# Substitutions in a Helical Minibinder Directed at a DUF2383 Protein

The target was a DUF2383 domain-containing protein from Gammaproteobacteria, and the sequence used may represent one domain of it.

Target sequence: MGYSGWTQSTQLSAAEARLLHGAYTVCVSAEQFFCRATQQVASSNLRYKFIQLATLHREAAQRLPGTGAQPTKVIDVNNELAAVQFWYLHQTATLPEQALQQPALTELSGLLQQQLRVLRRLTATLRSKPARVALAQLVAELQISNDQLQPLLKELPVTRQ

Starting binder, 81 residues: DEPESAMEMVQAAARMVKRSPALKALEVMRDQLPDLIEVLREKAENSDSEERARAYEEAIKKAEDTFNEAERAVLEKRRRQ

Modelled complex:
Amino acid sequence: MGYSGWTQSTQLSAAEARLLHGAYTVCVSAEQFFCRATQQVASSNLRYKFIQLATLHREAAQRLPGTGAQPTKVIDVNNELAAVQFWYLHQTATLPEQALQQPALTELSGLLQQQLRVLRRLTATLRSKPARVALAQLVAELQISNDQLQPLLKELPVTRQ
Amino acid sequence: DEPESAMEMVQAAARMVKRSPALKALEVMRDQLPDLIEVLREKAENSDSEERARAYEEAIKKAEDTFNEAERAVLEKRRRQ
Repeated sequence: MGYSGWTQSTQLSAAEARLLHGAYTVCVSAEQFFCRATQQVASSNLRYKFIQLATLHREAAQRLPGTGAQPTKVIDVNNELAAVQFWYLHQTATLPEQALQQPALTELSGLLQQQLRVLRRLTATLRSKPARVALAQLVAELQISNDQLQPLLKELPVTRQ
Repeated sequence: DEPESAMEMVQAAARMVKRSPALKALEVMRDQLPDLIEVLREKAENSDSEERARAYEEAIKKAEDTFNEAERAVLEKRRRQ
């Protein structure tokens, strides 16, 4: 034990620590995906948005507490966090061999909405104030980026004429 | 809701395995599925109704099939590389 800001008024339960570790790993996985995906999209607007999404996830991971004390094995997995992480991990591993295409971009739109939903639920239910503040900041940034991303994704099939 | 969410996640994983993904993508899926199956088994055991337990067991069976498919695909891709 040795951290001060997290132990005095906002101790994490084991269950909360596991959920926050899940959020942390989602952020790490998302940052890796968006960094890699930047090289796969032709649209400069979409590429810039992917850079922003990579950055906000990297910064969120730096703010999330308790990562050094987390269990190395996920025993109480939140299904929605796991689904989000699986998607990011799989797509990152796929990108060197398969370009990011419209079906994956459509999946990404739904994935970000699912990610926002589960993070909001965590923010509302966690007792740790520093954890709630960190997640609330991520939720706010991700919501803004997702709102800006949606019209860019809808414009992709503009050449269907 | 929760058992249905688990089945949706497993079905998404199955679709990812069925695509012709990179070896590393298949290895990621294979490595993650045992932990997921363990969690789903605990959820099935702790269910407060027979319907919930059965729904989780269906998701478990699908996840086990997906793991076996991923393991087979990994071995096949390694043989070609």

The site lay along the target helix carrying N79, F86, H90 and T94, with the preceding loop on one side and E107 on the other. The binder faced it with its first two helices. All structures and effects on binding were computed, and none was measured. Each round modified the best design so far, termed the reference, and was compared with it.

## The region around target H90 and E107

In the first round, making M16F/K24N lowered predicted binding, and the variant could not be placed confidently on the target. In the reference, M16 of the first helix packed against target W87 and H90, while K24 of the second grazed target A93. A rigid ring may fit between aromatic residues less readily than flexible methionine, but this round could not separate the two substitutions.

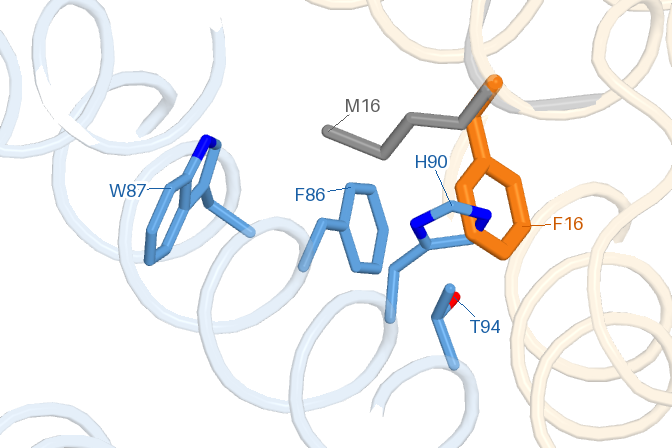
M16F overlaid on the reference pose near target F86, W87, H90 and T94, with the old side chain gray, the new one orange and target residues blue. The close-ups each come from a single predicted structure, whose polar contacts are dashed; the text goes by what most predictions agree on, which may be fewer bonds.

Computational assessment of P21I placed it below the reference, again without a reliable pose. P21, in the loop between the binder's first two helices, only brushed target H90, T94, E97 and Q98. Proline restricts the backbone, so its contribution may have been to shape the turn.

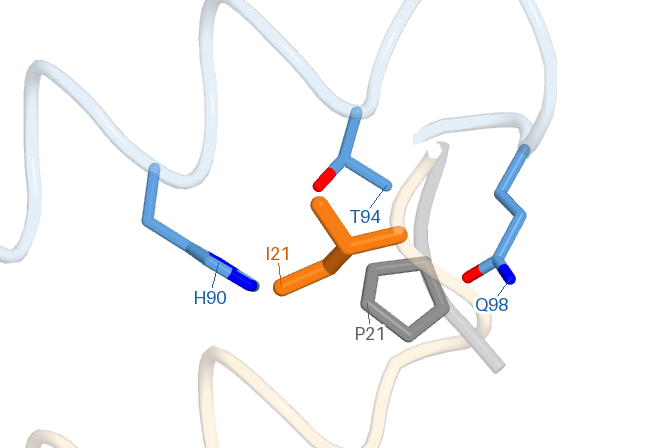
P21I overlaid on the reference pose beside target H90, T94 and Q98.

Relative to the reference, R19K/V39P/K43E weakened the predicted interaction and left the pose uncertain. Binder R19 had formed a salt bridge with target E107. On the second helix, V39 had no steady contact and K43 lightly touched target V77 and N79. Lysine keeps arginine's charge with a different geometry, proline tends to disrupt helices, and glutamate reverses a charge, so any of the three could have contributed.

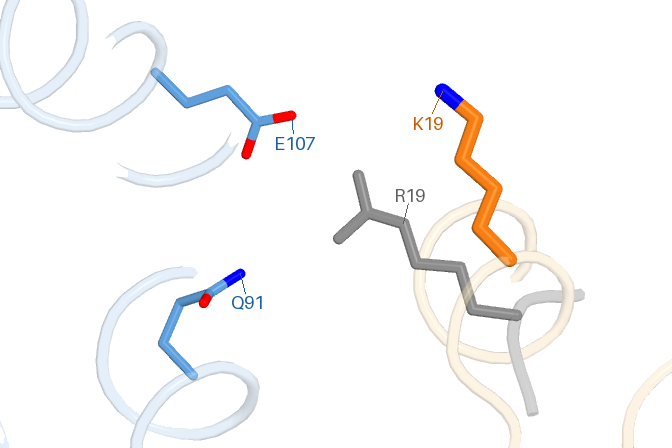
R19K with target Q91 and E107.

When K24N was made alone, predicted binding fell and no dependable pose emerged. Lysine's marginal contact with target A93 explained little, although asparagine's lower helix propensity may have unsettled the start of the second helix. Since K24N was unfavorable by itself, the effect of M16F in the first round remained unknown.

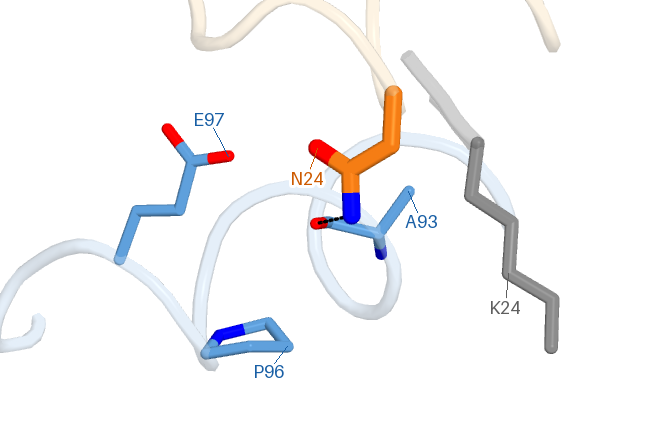
K24N near target A93, P96 and E97.

R19S ranked below the reference in modelled binding and also lacked a confident pose. Serine is short and uncharged and cannot reproduce the salt bridge to target E107, which suggested that this pairing helped hold the binder in place. The starting design remained the reference.

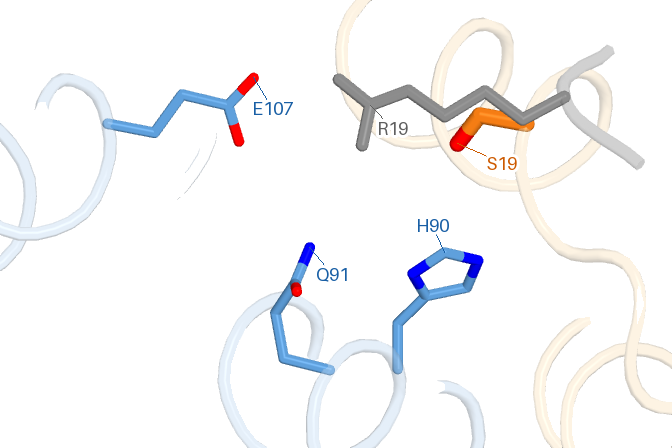
R19S overlaid on the reference pose near target H90, Q91 and E107.

## The helical face around target F86

Compared with the reference, M9L/A12Y/Q32W made the predicted interaction far stronger, and all three substitutions were carried forward. Binder M9 had packed against target N79, A82, A83 and F86, whereas L9 touched only the two alanines. Y12 reached target F86 and W87, where alanine had made no steady contact. On the second helix, W32 kept glutamine's contact with target F86 and added V74.

Elsewhere, binder A13, A25 and D35 gained contacts with target F86, T94 and V74, respectively, while M16 lost W87. The new rings plausibly buried more of this hydrophobic face, but the gain could be assigned only to the combination.

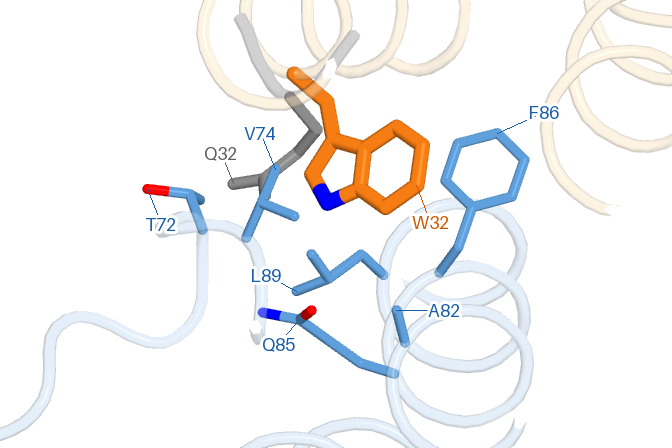
Q32W among target T72, V74, A82, Q85, F86 and L89.

Introducing A13V raised predicted binding, and the variant became the reference. Both alanine and valine packed against target F86 from the first helix, and valine's additional methyl groups probably filled the space more completely. Binder M16 regained target W87, V17 reached F86 and W32 reached A82. These gains came with the loss of the Y12 contact with F86, the A25 contact with T94 and a hydrogen bond from binder S20 to target H90.

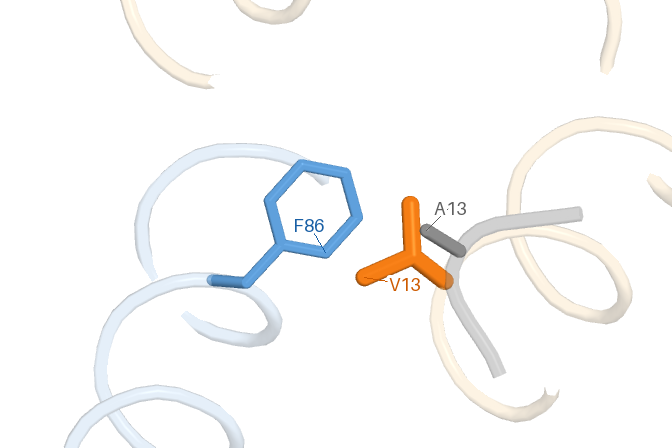
A13V against target F86.

Evaluation of W32F put its predicted binding below that of the reference. Tryptophan had packed against target I75, A82 and F86, and phenylalanine retained only the last two. Binder V28 gained a contact with F86 as V17 lost one. The position appeared to need the reach of the larger indole, which spanned the target's helix and adjacent loop, so W32 was kept.

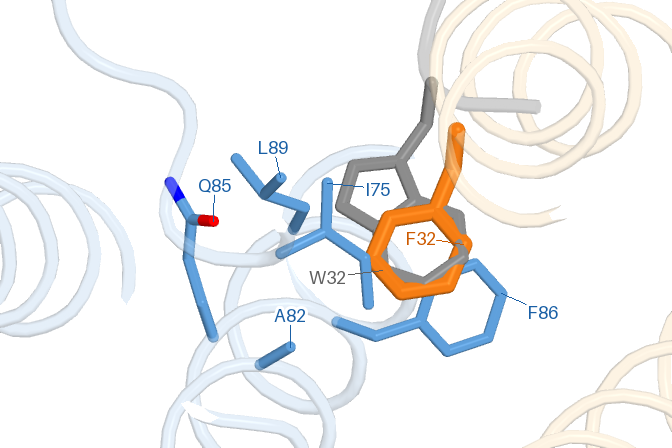
W32F with target I75, A82, Q85, F86 and L89.

Relative to the reference, A25L strengthened the modelled interaction and was retained. Alanine, early in the second helix, had scarcely reached target H90, A93 and T94, whereas leucine packed against H90 and A93, apparently closing a gap. Binder M16 gained a backbone hydrogen bond to H90, and W32 and L36 gained packing against target L89 and V77, respectively. Binder S5 lost its hydrogen bond to target N79, and V17 and M29 lost contact with F86.

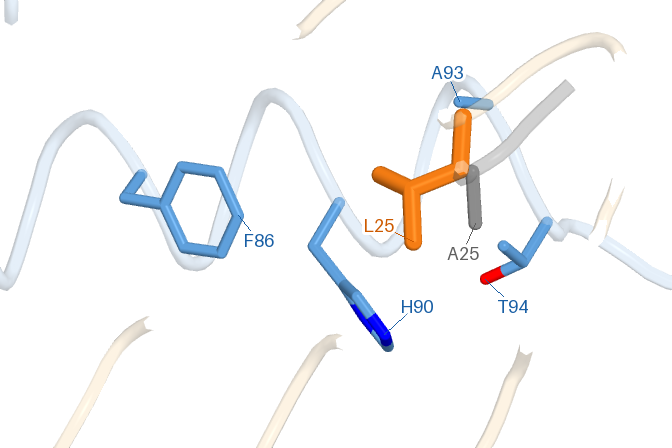
A25L beside target F86, H90, A93 and T94.

With R19N/L25Y/E42D, predicted binding dropped sharply and no pose could be trusted. Asparagine removed the binder charge that paired with target E107, tyrosine put a bulky ring where leucine had met target H90 and A93, and aspartate shortened a second-helix side chain that formed a salt bridge with target R18. The result was consistent with R19S, but no single substitution could be held responsible.

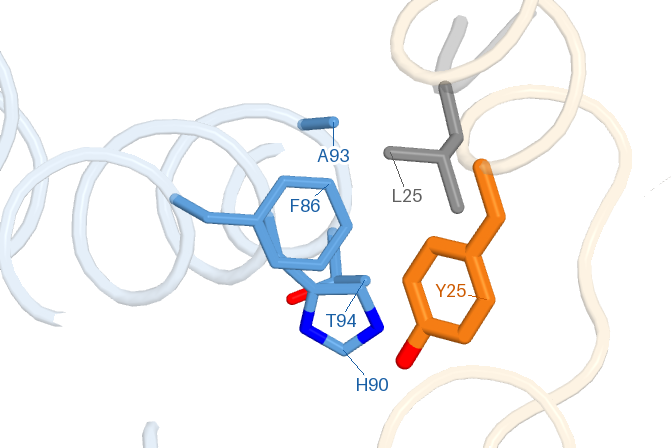
L25Y near target F86, H90, A93 and T94.

## From target F86 toward N79 and the preceding loop

A6P fell below the reference in computed binding. Like alanine, proline barely reached target N79 from the beginning of the first helix. However, binder L36 lost target V77, V39 lost V74 and V77, and binder E2 came close to the like-charged target E80. Proline may have altered the end of the helix enough to shift these neighboring contacts.

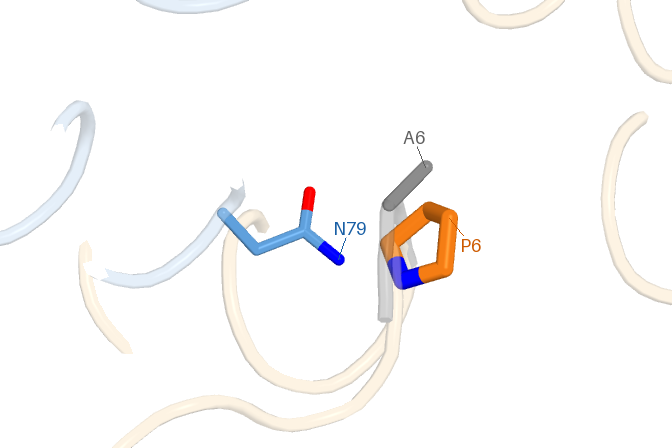
A6P next to target N79.

Against the reference, V13F made the predicted interaction much weaker, with no confident pose. Valine had packed directly against target F86, and a phenyl ring was probably too large for that space. Together with A13V, this suggested a pocket with room for somewhat more than alanine, but with a firm size limit.

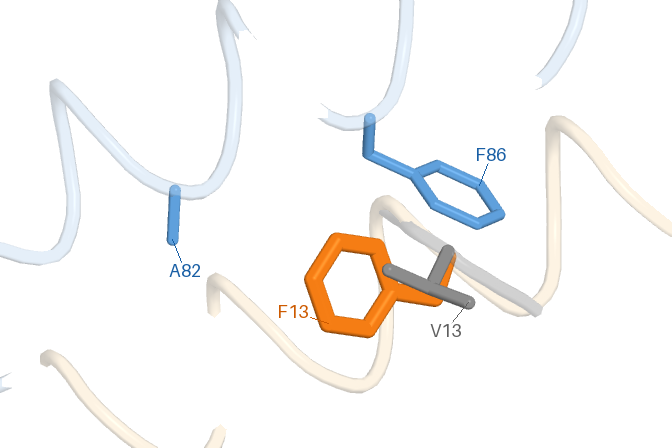
V13F with target A82 and F86.

Making L9I/V13A/L36Y also reduced predicted binding greatly and left the placement unresolved. Binder L9 had packed against target N79, A82 and A83, V13 against F86, and L36 against V77. Reverting position 13 undid an earlier gain, while isoleucine's branching near the backbone and tyrosine's bulk may have disturbed the other contacts. Their separate contributions were not established.

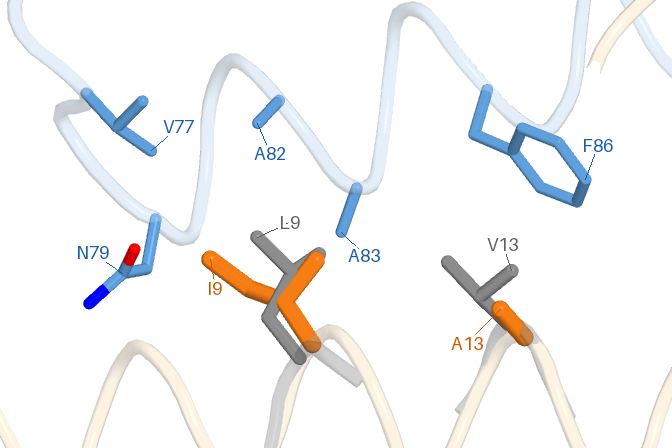
L9I and V13A overlaid on the reference pose near target V77, N79, A82, A83 and F86.

Assessment of A6S/A22N placed it above the reference in predicted binding, and both substitutions were adopted. Serine formed a hydrogen bond with target N79, which alanine had only grazed. In the binder's loop, N22 lightly touched target A93 and T94, where alanine had no steady contact. Binder S5 recovered its hydrogen bond to N79 and V17 its contact with target F86, although L36 lost target V77. Two hydroxyls meeting the N79 amide offered a plausible explanation, but A6S was not tested alone.

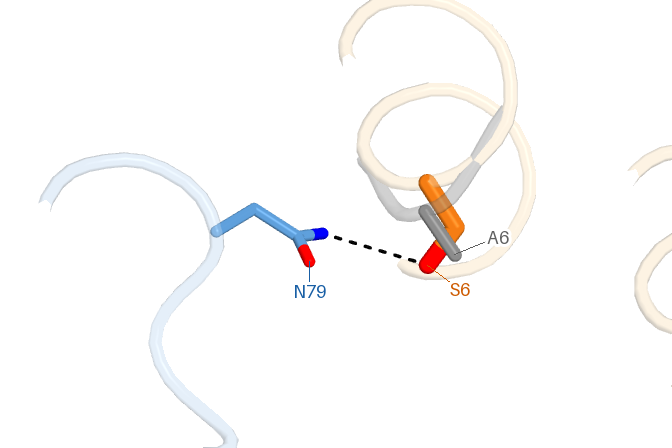
A6S beside target N79.

Relative to the reference, L36F weakened the predicted interaction. Leucine at this second-helix position no longer made a steady contact, and phenylalanine merely brushed target I75 and N79. Binder S20 gained a hydrogen bond to target Q98, and N22 both hydrogen-bonded to and packed against target E97. However, binder V17 lost target F86 and W32 lost A82, suggesting that central packing mattered more than the peripheral gains. L36 was kept.

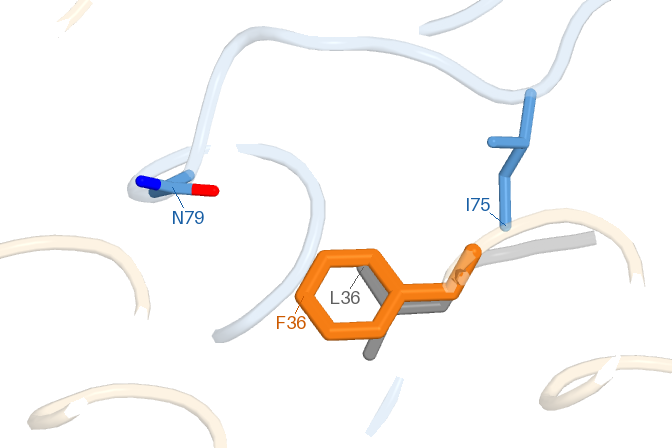
L36F near target I75 and N79.

## The interface as a whole

The best design overall carried A6S/M9L/A12Y/A13V/A22N/A25L/Q32W. It was predicted to bind far better than the starting design, with a confidently modelled interface.

Final binder: DEPESSMELVQYVARMVKRSPNLKLLEVMRDWLPDLIEVLREKAENSDSEERARAYEEAIKKAEDTFNEAERAVLEKRRRQ

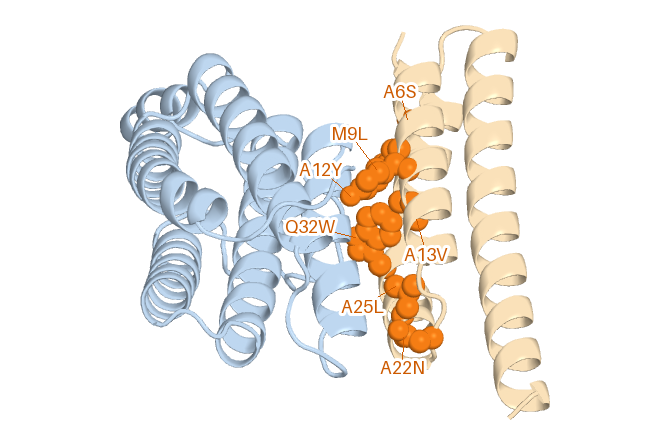
The final complex, with the target pale blue, the binder pale orange and side chains that differ from the start shown as orange spheres.

The predictions favored a closely fitted hydrophobic center around target F86, contacted by binder V13, M16, V17, M29 and W32. Position 13 preferred valine to both alanine and phenylalanine. Position 32 preferred tryptophan, which in the final model also packed against target A82 and L89 and hydrogen-bonded to Q85. Leucine at position 25 covered target H90 and A93, and M16 lay against W87 and H90. Binder L9 and Y12 met target A83, although their benefit was seen only together with W32.

At the margins, the favored design used polar partners: serines at positions 5 and 6 for target N79, and arginine at position 19 for target E107. The predictions argued against proline at position 6, phenylalanine at 13, 32 or 36, and the substitutions R19S, P21I and K24N. Added bulk was favored where it appeared to fill a gap without displacing the packing around target F86.